# Mutating a minibinder against a RiboL-PSP-HEPN protein

A tryptophan, with its broad indole ring, sits in a helix at the site studied here. The target is a RiboL-PSP-HEPN domain-containing protein from unclassified Acidobacteriota, possibly just one domain of it, and the binder has 85 residues. All structures here are modeled, so every effect on binding is a prediction, not a measurement.

Target sequence: MTDTLKSICEQYTYLNNPRFDFIPNELPRHREIILRDLKELVSAASDEAELEKTVTVLAGTLLEAVLYTFLQSQQDYIAGFGFSFNPEALLSRYVDIFNKSFQDVLPKAVLPNWVVEHRNLVHINRELNSPPDVCWHASRDMLKILNTLLGELSQFSSR

Starting binder: GKFAVYERFSKEEIRALYSDFSDFKLSVRGNIEEDLIEFLEERGIEYTEEEIDRIIAGLDVSSSSLTIFTAFYIYLELVDRARRR

Co-folded model of the target and the binder:
Amino acid sequence: MTDTLKSICEQYTYLNNPRFDFIPNELPRHREIILRDLKELVSAASDEAELEKTVTVLAGTLLEAVLYTFLQSQQDYIAGFGFSFNPEALLSRYVDIFNKSFQDVLPKAVLPNWVVEHRNLVHINRELNSPPDVCWHASRDMLKILNTLLGELSQFSSR
Amino acid sequence: GKFAVYERFSKEEIRALYSDFSDFKLSVRGNIEEDLIEFLEERGIEYTEEEIDRIIAGLDVSSSSLTIFTAFYIYLELVDRARRR
């Protein structure tokens, strides 16, 4: 018994029925990019070929785009915690700022530190230094994280 | 290679053990070795710090550079030892 990537992805409400209310109307290009990347991720996750590496990589790209966009839209909020938005920062910086600024109001969306490790599997040296079958694990982990994050951001924005 | 313990488990066993490991992933705070020890204690899995240090040394990584993936490898080694007793 092993749940397929497709069957797992089908269970995730916000991946399949996304709500992008957290993206301001002033950022239509951001919304277009995120929607395209999400559709590509879901398409890859729905493939019968079990495209685990592809899903891991696309999920990392989407995570970064979502955090980038959300933090940009929340510049005044994060300034209250002493942070400024830097469009050239690394994913690890966006994760750190997000967690520190939103942990009290979005505790379910707090990102584990290891999401950056999963994104870094795009690099051959990182995968070579990882256990066999790593992308089976990483793809499933990233889908769960993204579904939770998108759900929490949509609820935050409706407040 | 350095992940030889994977050969002593079936793919199905590894995937089941990873599912059990998922609680550890929710608790990670930034020092992976400390968090792993807490997980092992919660599960009643026997270990010594010397055992963990030797396993880490065999991976040619420091405890400060451990990843979630190498933490899972250490978990597998300790489970393998427990089942062989």

Each variant mutates the binder and is compared with the reference, the best design so far.

## 1. Lysine 25 to methionine

Lys25 lies in binder helix 2. The starting design docks too uncertainly to assign it contacts. This mutation is flagged as a possible affinity gain, and the variant becomes the reference. Met25 rests on target Trp114, whose ring probably favors a flexible, nonpolar neighbor over a charged one.

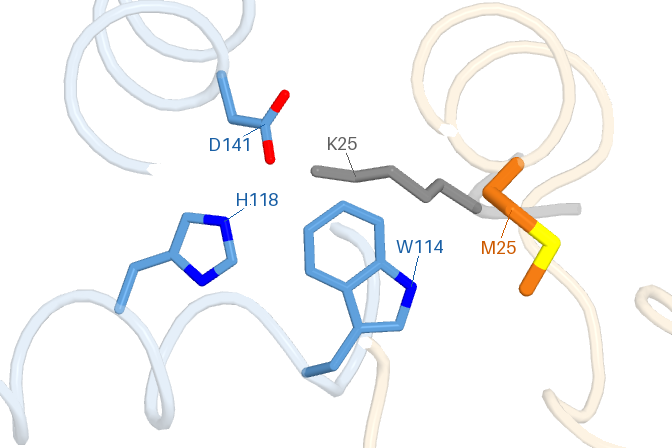
Lysine 25 to methionine near Trp114, with the old side chain gray, the new one orange and target residues blue. Here and below, any dashes link polar atoms that lie close in one sampled model; the text follows the consensus of the predictions, so the two can differ.

## 2. Phenylalanine 69 to histidine

Phe69, in helix 5, lies against target His118, Leu121, Pro131 and Val134. The mutant is classified as affinity-reducing in the model and is set aside. His69 keeps only Pro131 and Val134, apparently giving up packing without earning a hydrogen bond in return.

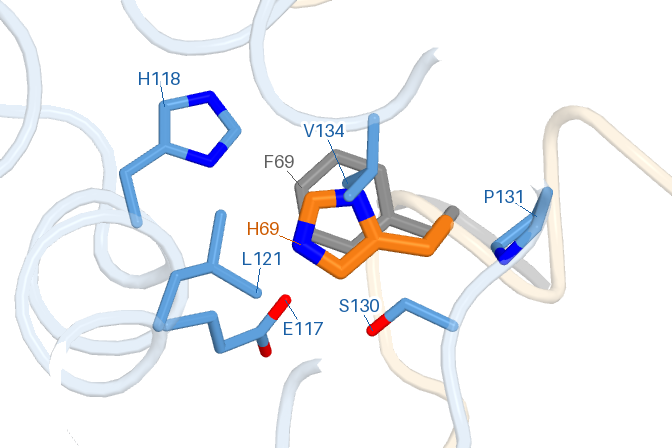
Phenylalanine 69 to histidine, with target His118, Leu121, Pro131 and Val134.

## 3. Isoleucine 32 to tyrosine

Ile32, in helix 3, touches target Trp114. With tyrosine, the binder's predicted hold is weaker, so isoleucine stays. Tyr32 still meets Trp114 and adds packing and a hydrogen bond with Glu117, but binder Arg29 loses its hydrogen bond to the target's Lys108 backbone. The larger ring may shift its neighbors.

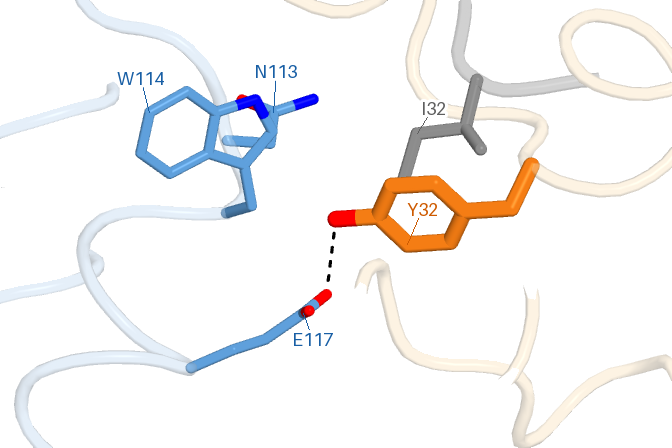
Isoleucine 32 to tyrosine, with target Asn113, Trp114 and Glu117.

## 4. Serine 22 to leucine

Ser22, in helix 2, hydrogen-bonds to target Asp141. Leucine is a predicted regression from the reference and is discarded. The binder no longer settles into a reliable pose, plausibly because a bulky hydrocarbon replaces a small hydroxyl beside a carboxylate.

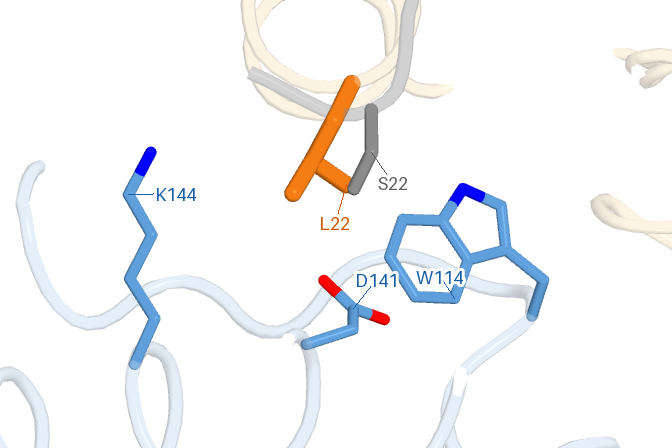
Serine 22 to leucine, with target Trp114, Asp141 and Lys144.

## 5. Tyrosine 18 to proline

Tyr18, in helix 2, leans on target His137 and Asp141 and hydrogen-bonds to the latter. This variant is dropped, with far worse predicted binding. Its placement is uncertain. Proline removes both ring and hydroxyl, and lacking a backbone NH, it may also distort the helix.

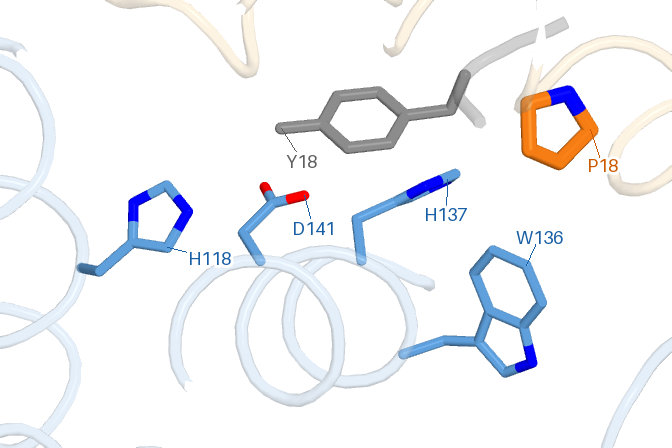
Tyrosine 18 to proline, with target His137 and Asp141.

## 6. Arginine 15 to lysine

Arg15, in helix 2, forms a salt bridge with target Asp133 and lies against Trp136. The mutation is flagged as a possible affinity loss, so arginine stays. Lys15 touches Trp136 and Thr2 but makes no salt bridge. Charge alone seems insufficient without arginine's reach and broad guanidinium group.

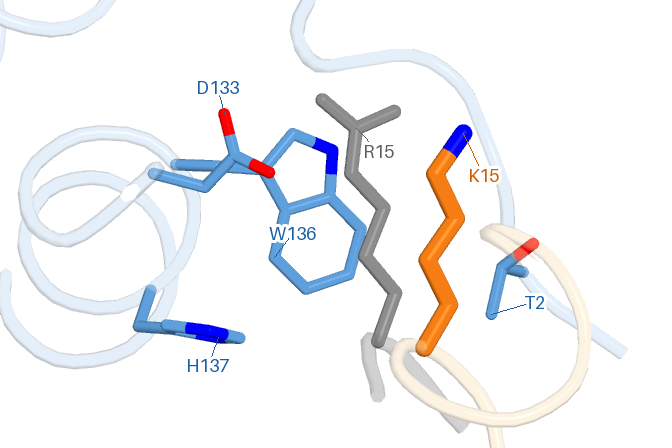
Arginine 15 to lysine, with target Thr2, Asp133 and Trp136.

## 7. Leucine 26 to lysine

Leu26, in helix 2, nestles among target Pro112, Trp114, Lys144 and Ile145. The model classes this mutant as affinity-reducing, and it is not kept. Lys26 gains a salt bridge to Asp141 but brings its positive charge near Lys144, while binder Arg29 loses its bond to the target's Lys108 backbone. Repulsion and a charge in greasy surroundings probably outweigh the new pairing.

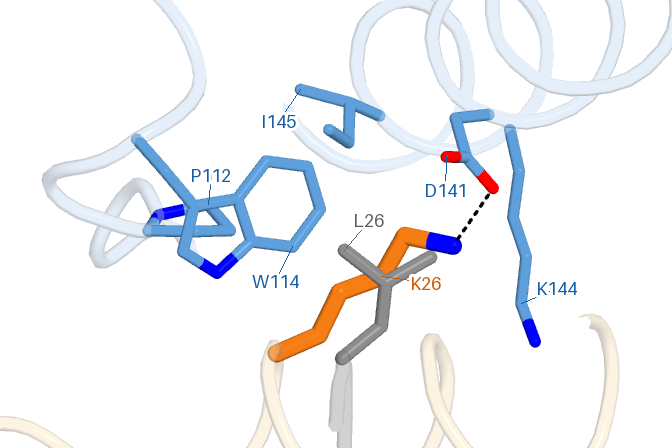
Leucine 26 to lysine, with target Pro112, Trp114, Asp141, Lys144 and Ile145.

## 8. Phenylalanine 3 to threonine

Phe3, in a binder loop, covers the target stretch from Asn129 to Pro132. In the threonine variant the computed hold is weaker, and the reference stands. Thr3 makes no lasting contact and is likely too short to replace the ring.

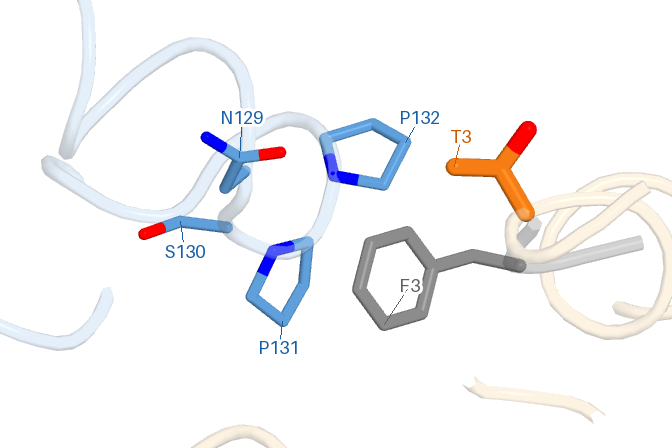
Phenylalanine 3 to threonine, with target Asn129, Ser130, Pro131 and Pro132.

## 9. Isoleucine 32 to valine

Ile32 again starts against target Trp114. Valine gives essentially no predicted change from the reference and is not adopted. It still reaches Trp114, suggesting that a compact, branched side chain is enough here.

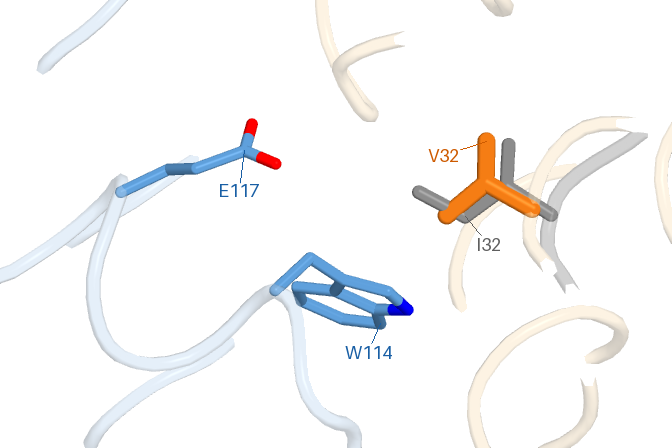
Isoleucine 32 to valine, with target Trp114 and Glu117.

## 10. Isoleucine 14 to threonine

Ile14, in helix 2, only grazes target His137. This variant is a keeper, predicted to bind better, and becomes the reference. Thr14 grazes His137 too, so the contacts do not explain the gain.

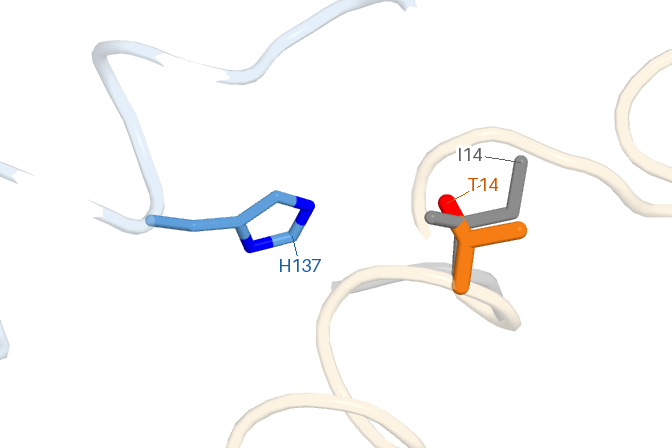
Isoleucine 14 to threonine, with target His137.

## 11. Lysine 11 to alanine

Lys11, in helix 2, brushes target Asp133. Alanine is flagged as a possible affinity loss and is rejected. Ala11 has no consistent partner, although binder Met25 picks up contact with target Trp114. Lysine's attraction to the aspartate may help even without a firm salt bridge.

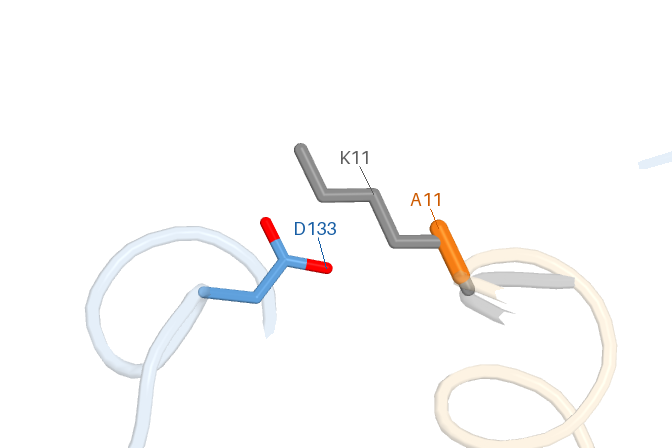
Lysine 11 to alanine, with target Asp133.

## 12. Phenylalanine 69 to glutamine

In the current reference, Phe69 contacts target His118, Pro131 and Val134. The mutant is classified as affinity-enhancing in the model and becomes the reference. Gln69 keeps Pro131 and Val134, hydrogen-bonds to His137 and makes a backbone hydrogen bond with Glu117. Binder Ile68 now meets target Glu117, and binder Phe72 meets target His137. Glutamine's flexible arm may position a polar group where histidine's rigid ring could not.

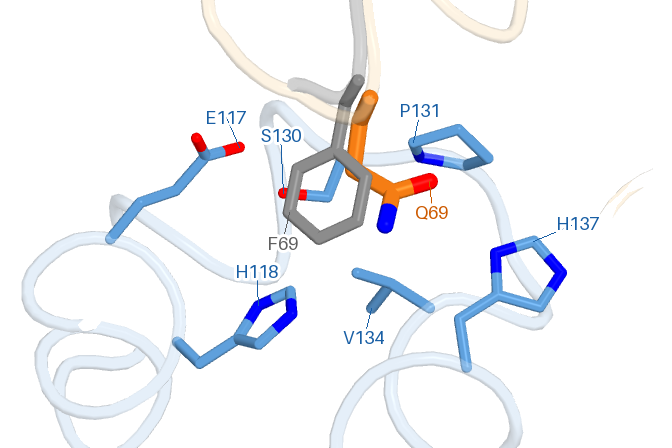
Phenylalanine 69 to glutamine, with target Glu117, Pro131, Val134 and His137.

## 13. Phenylalanine 3 to leucine

Phe3 now lies over target Asn129, Ser130 and Pro131. With leucine, the predicted hold is much weaker, so phenylalanine stays. Leu3 merely skims Ser130, and binder Phe72 leaves target His137. Hydrophobicity alone seems a poor substitute for a flat ring against proline.

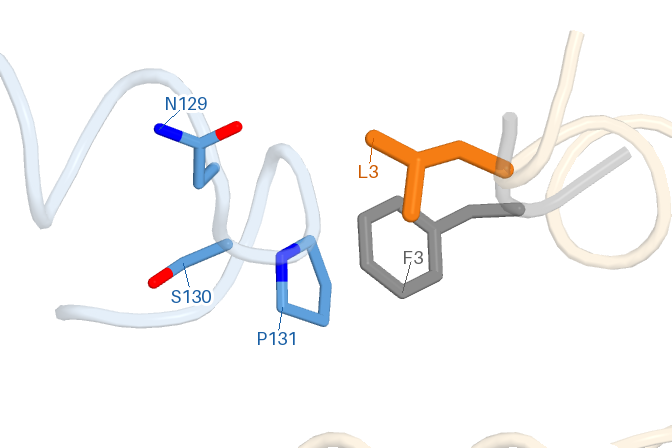
Phenylalanine 3 to leucine, with target Asn129, Ser130 and Pro131.

## 14. Tyrosine 18 to methionine

Tyr18 still touches target His137 and hydrogen-bonds to Asp141. Methionine is a large predicted regression and is discarded. Met18 retains only His137. Elsewhere, binder Val61 gains target Asn113 and binder Ile32 loses target Trp114. Since methionine suits helices, the missing ring and hydroxyl probably matter in themselves.

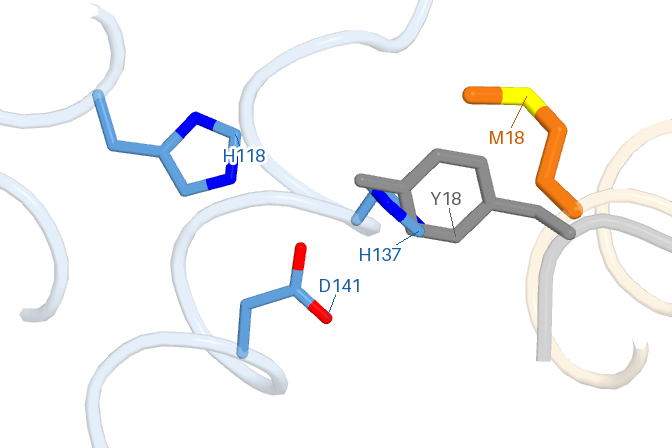
Tyrosine 18 to methionine, with target His118, His137 and Asp141.

## 15. Lysine 2 to isoleucine

Lys2, in a loop, makes glancing contact with target Asn129. This variant is kept as the new reference, with better predicted binding. Ile2 has no stable target contact, but binder Arg15 gains a salt bridge to target Glu52, and binder Ser19 touches and hydrogen-bonds to target Arg140. Binder Ile32 and Ile68 lose their contacts with target Trp114 and Glu117, respectively. The benefit may be indirect, through a shift in how the binder sits.

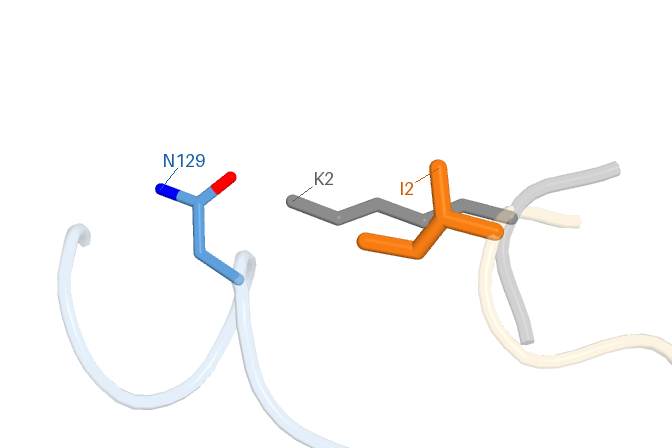
Lysine 2 to isoleucine, with target Asn129.

## 16. Phenylalanine 3 to tyrosine

Phe3 here rests on target Ser130 and Pro131. Tyrosine is flagged as probably making no difference to affinity, and the reference stands. Tyr3 preserves both contacts and hydrogen-bonds to the Asn129 backbone. The ring appears to matter more than the added bond.

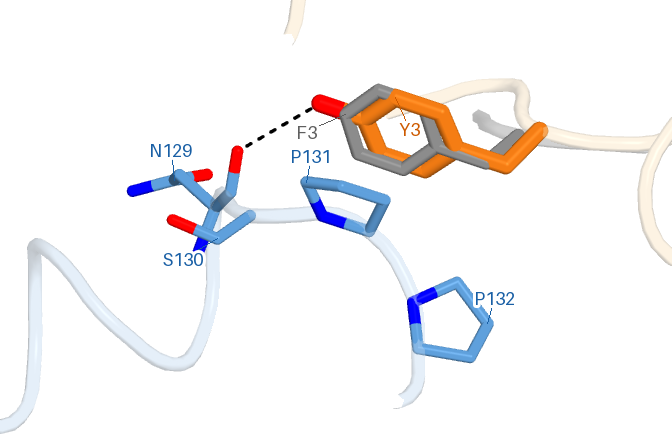
Phenylalanine 3 to tyrosine, with target Asn129, Ser130 and Pro131.

## 17. Valine 61 to methionine

Val61, in a loop, touches target Asn113. The mutant is classified as roughly affinity-neutral in the model and is not carried forward. Met61 also reaches Trp114 and Glu117, but the cost of ordering a flexible side chain may offset that extra contact.

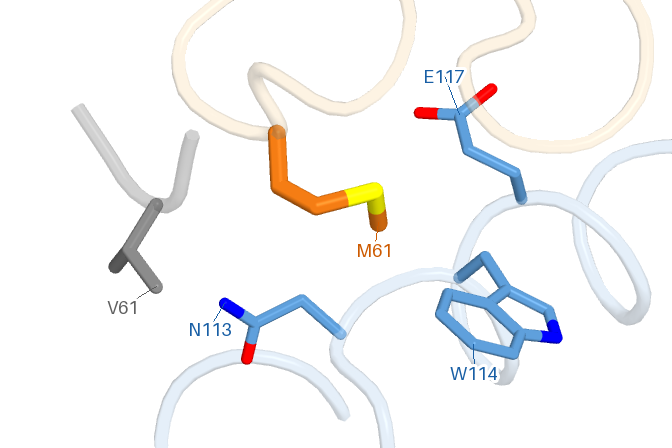
Valine 61 to methionine, with the old binder overlaid on the new pose near target Asn113, Trp114 and Glu117.

## 18. Isoleucine 68 to asparagine

Ile68, in helix 5, sits against target Trp114. With asparagine, the computed hold is far weaker, so isoleucine stays. Asn68 still touches Trp114, so lost contact is not the explanation. A polar amide is probably costly to bury here, and asparagine also favors helices less.

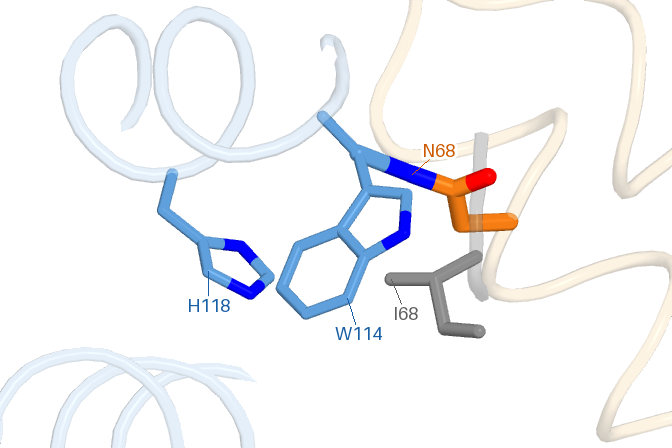
Isoleucine 68 to asparagine, with target Trp114 and His118.

## What this target wants from a binder

The best design is variant 15, which combines lysine 25 to methionine, isoleucine 14 to threonine, phenylalanine 69 to glutamine and lysine 2 to isoleucine. It has a confidently modeled interface and is predicted to bind far better than the start.

Final binder: GIFAVYERFSKEETRALYSDFSDFMLSVRGNIEEDLIEFLEERGIEYTEEEIDRIIAGLDVSSSSLTIQTAFYIYLELVDRARRR

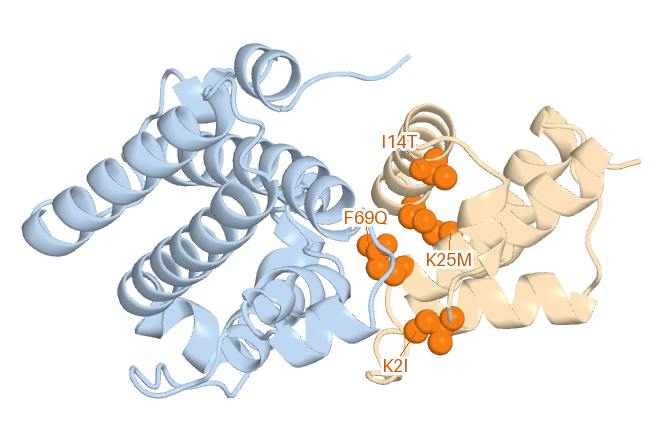
The final complex, with the target pale blue, the binder pale orange and side chains that differ from the start as orange spheres.

The predictions favor nonpolar side chains around target Trp114, supplied by binder Met25, Leu26 and Ile68, along with the untested Leu59. They also favor an aromatic ring at binder position 3, against target Pro131.

The rest of the site rewards well-placed polar groups. Binder Tyr18 and Ser22 hydrogen-bond to target Asp141, and binder Gln69 to target His137. Binder Arg15 pairs with target Glu52 and Asp133, with binder Lys11 close to the latter. Binder Ser19 and Asp23, both untested, engage target Arg140, and Asp23 also pairs with target Lys144.

The models argue against lysine at binder positions 25 and 26, asparagine at 68, bulky replacements at 22 and 32, and losing the rings at 3 and 18. An added hydrogen bond or salt bridge is no guarantee of a predicted gain, so judge each by what it costs the surrounding interface.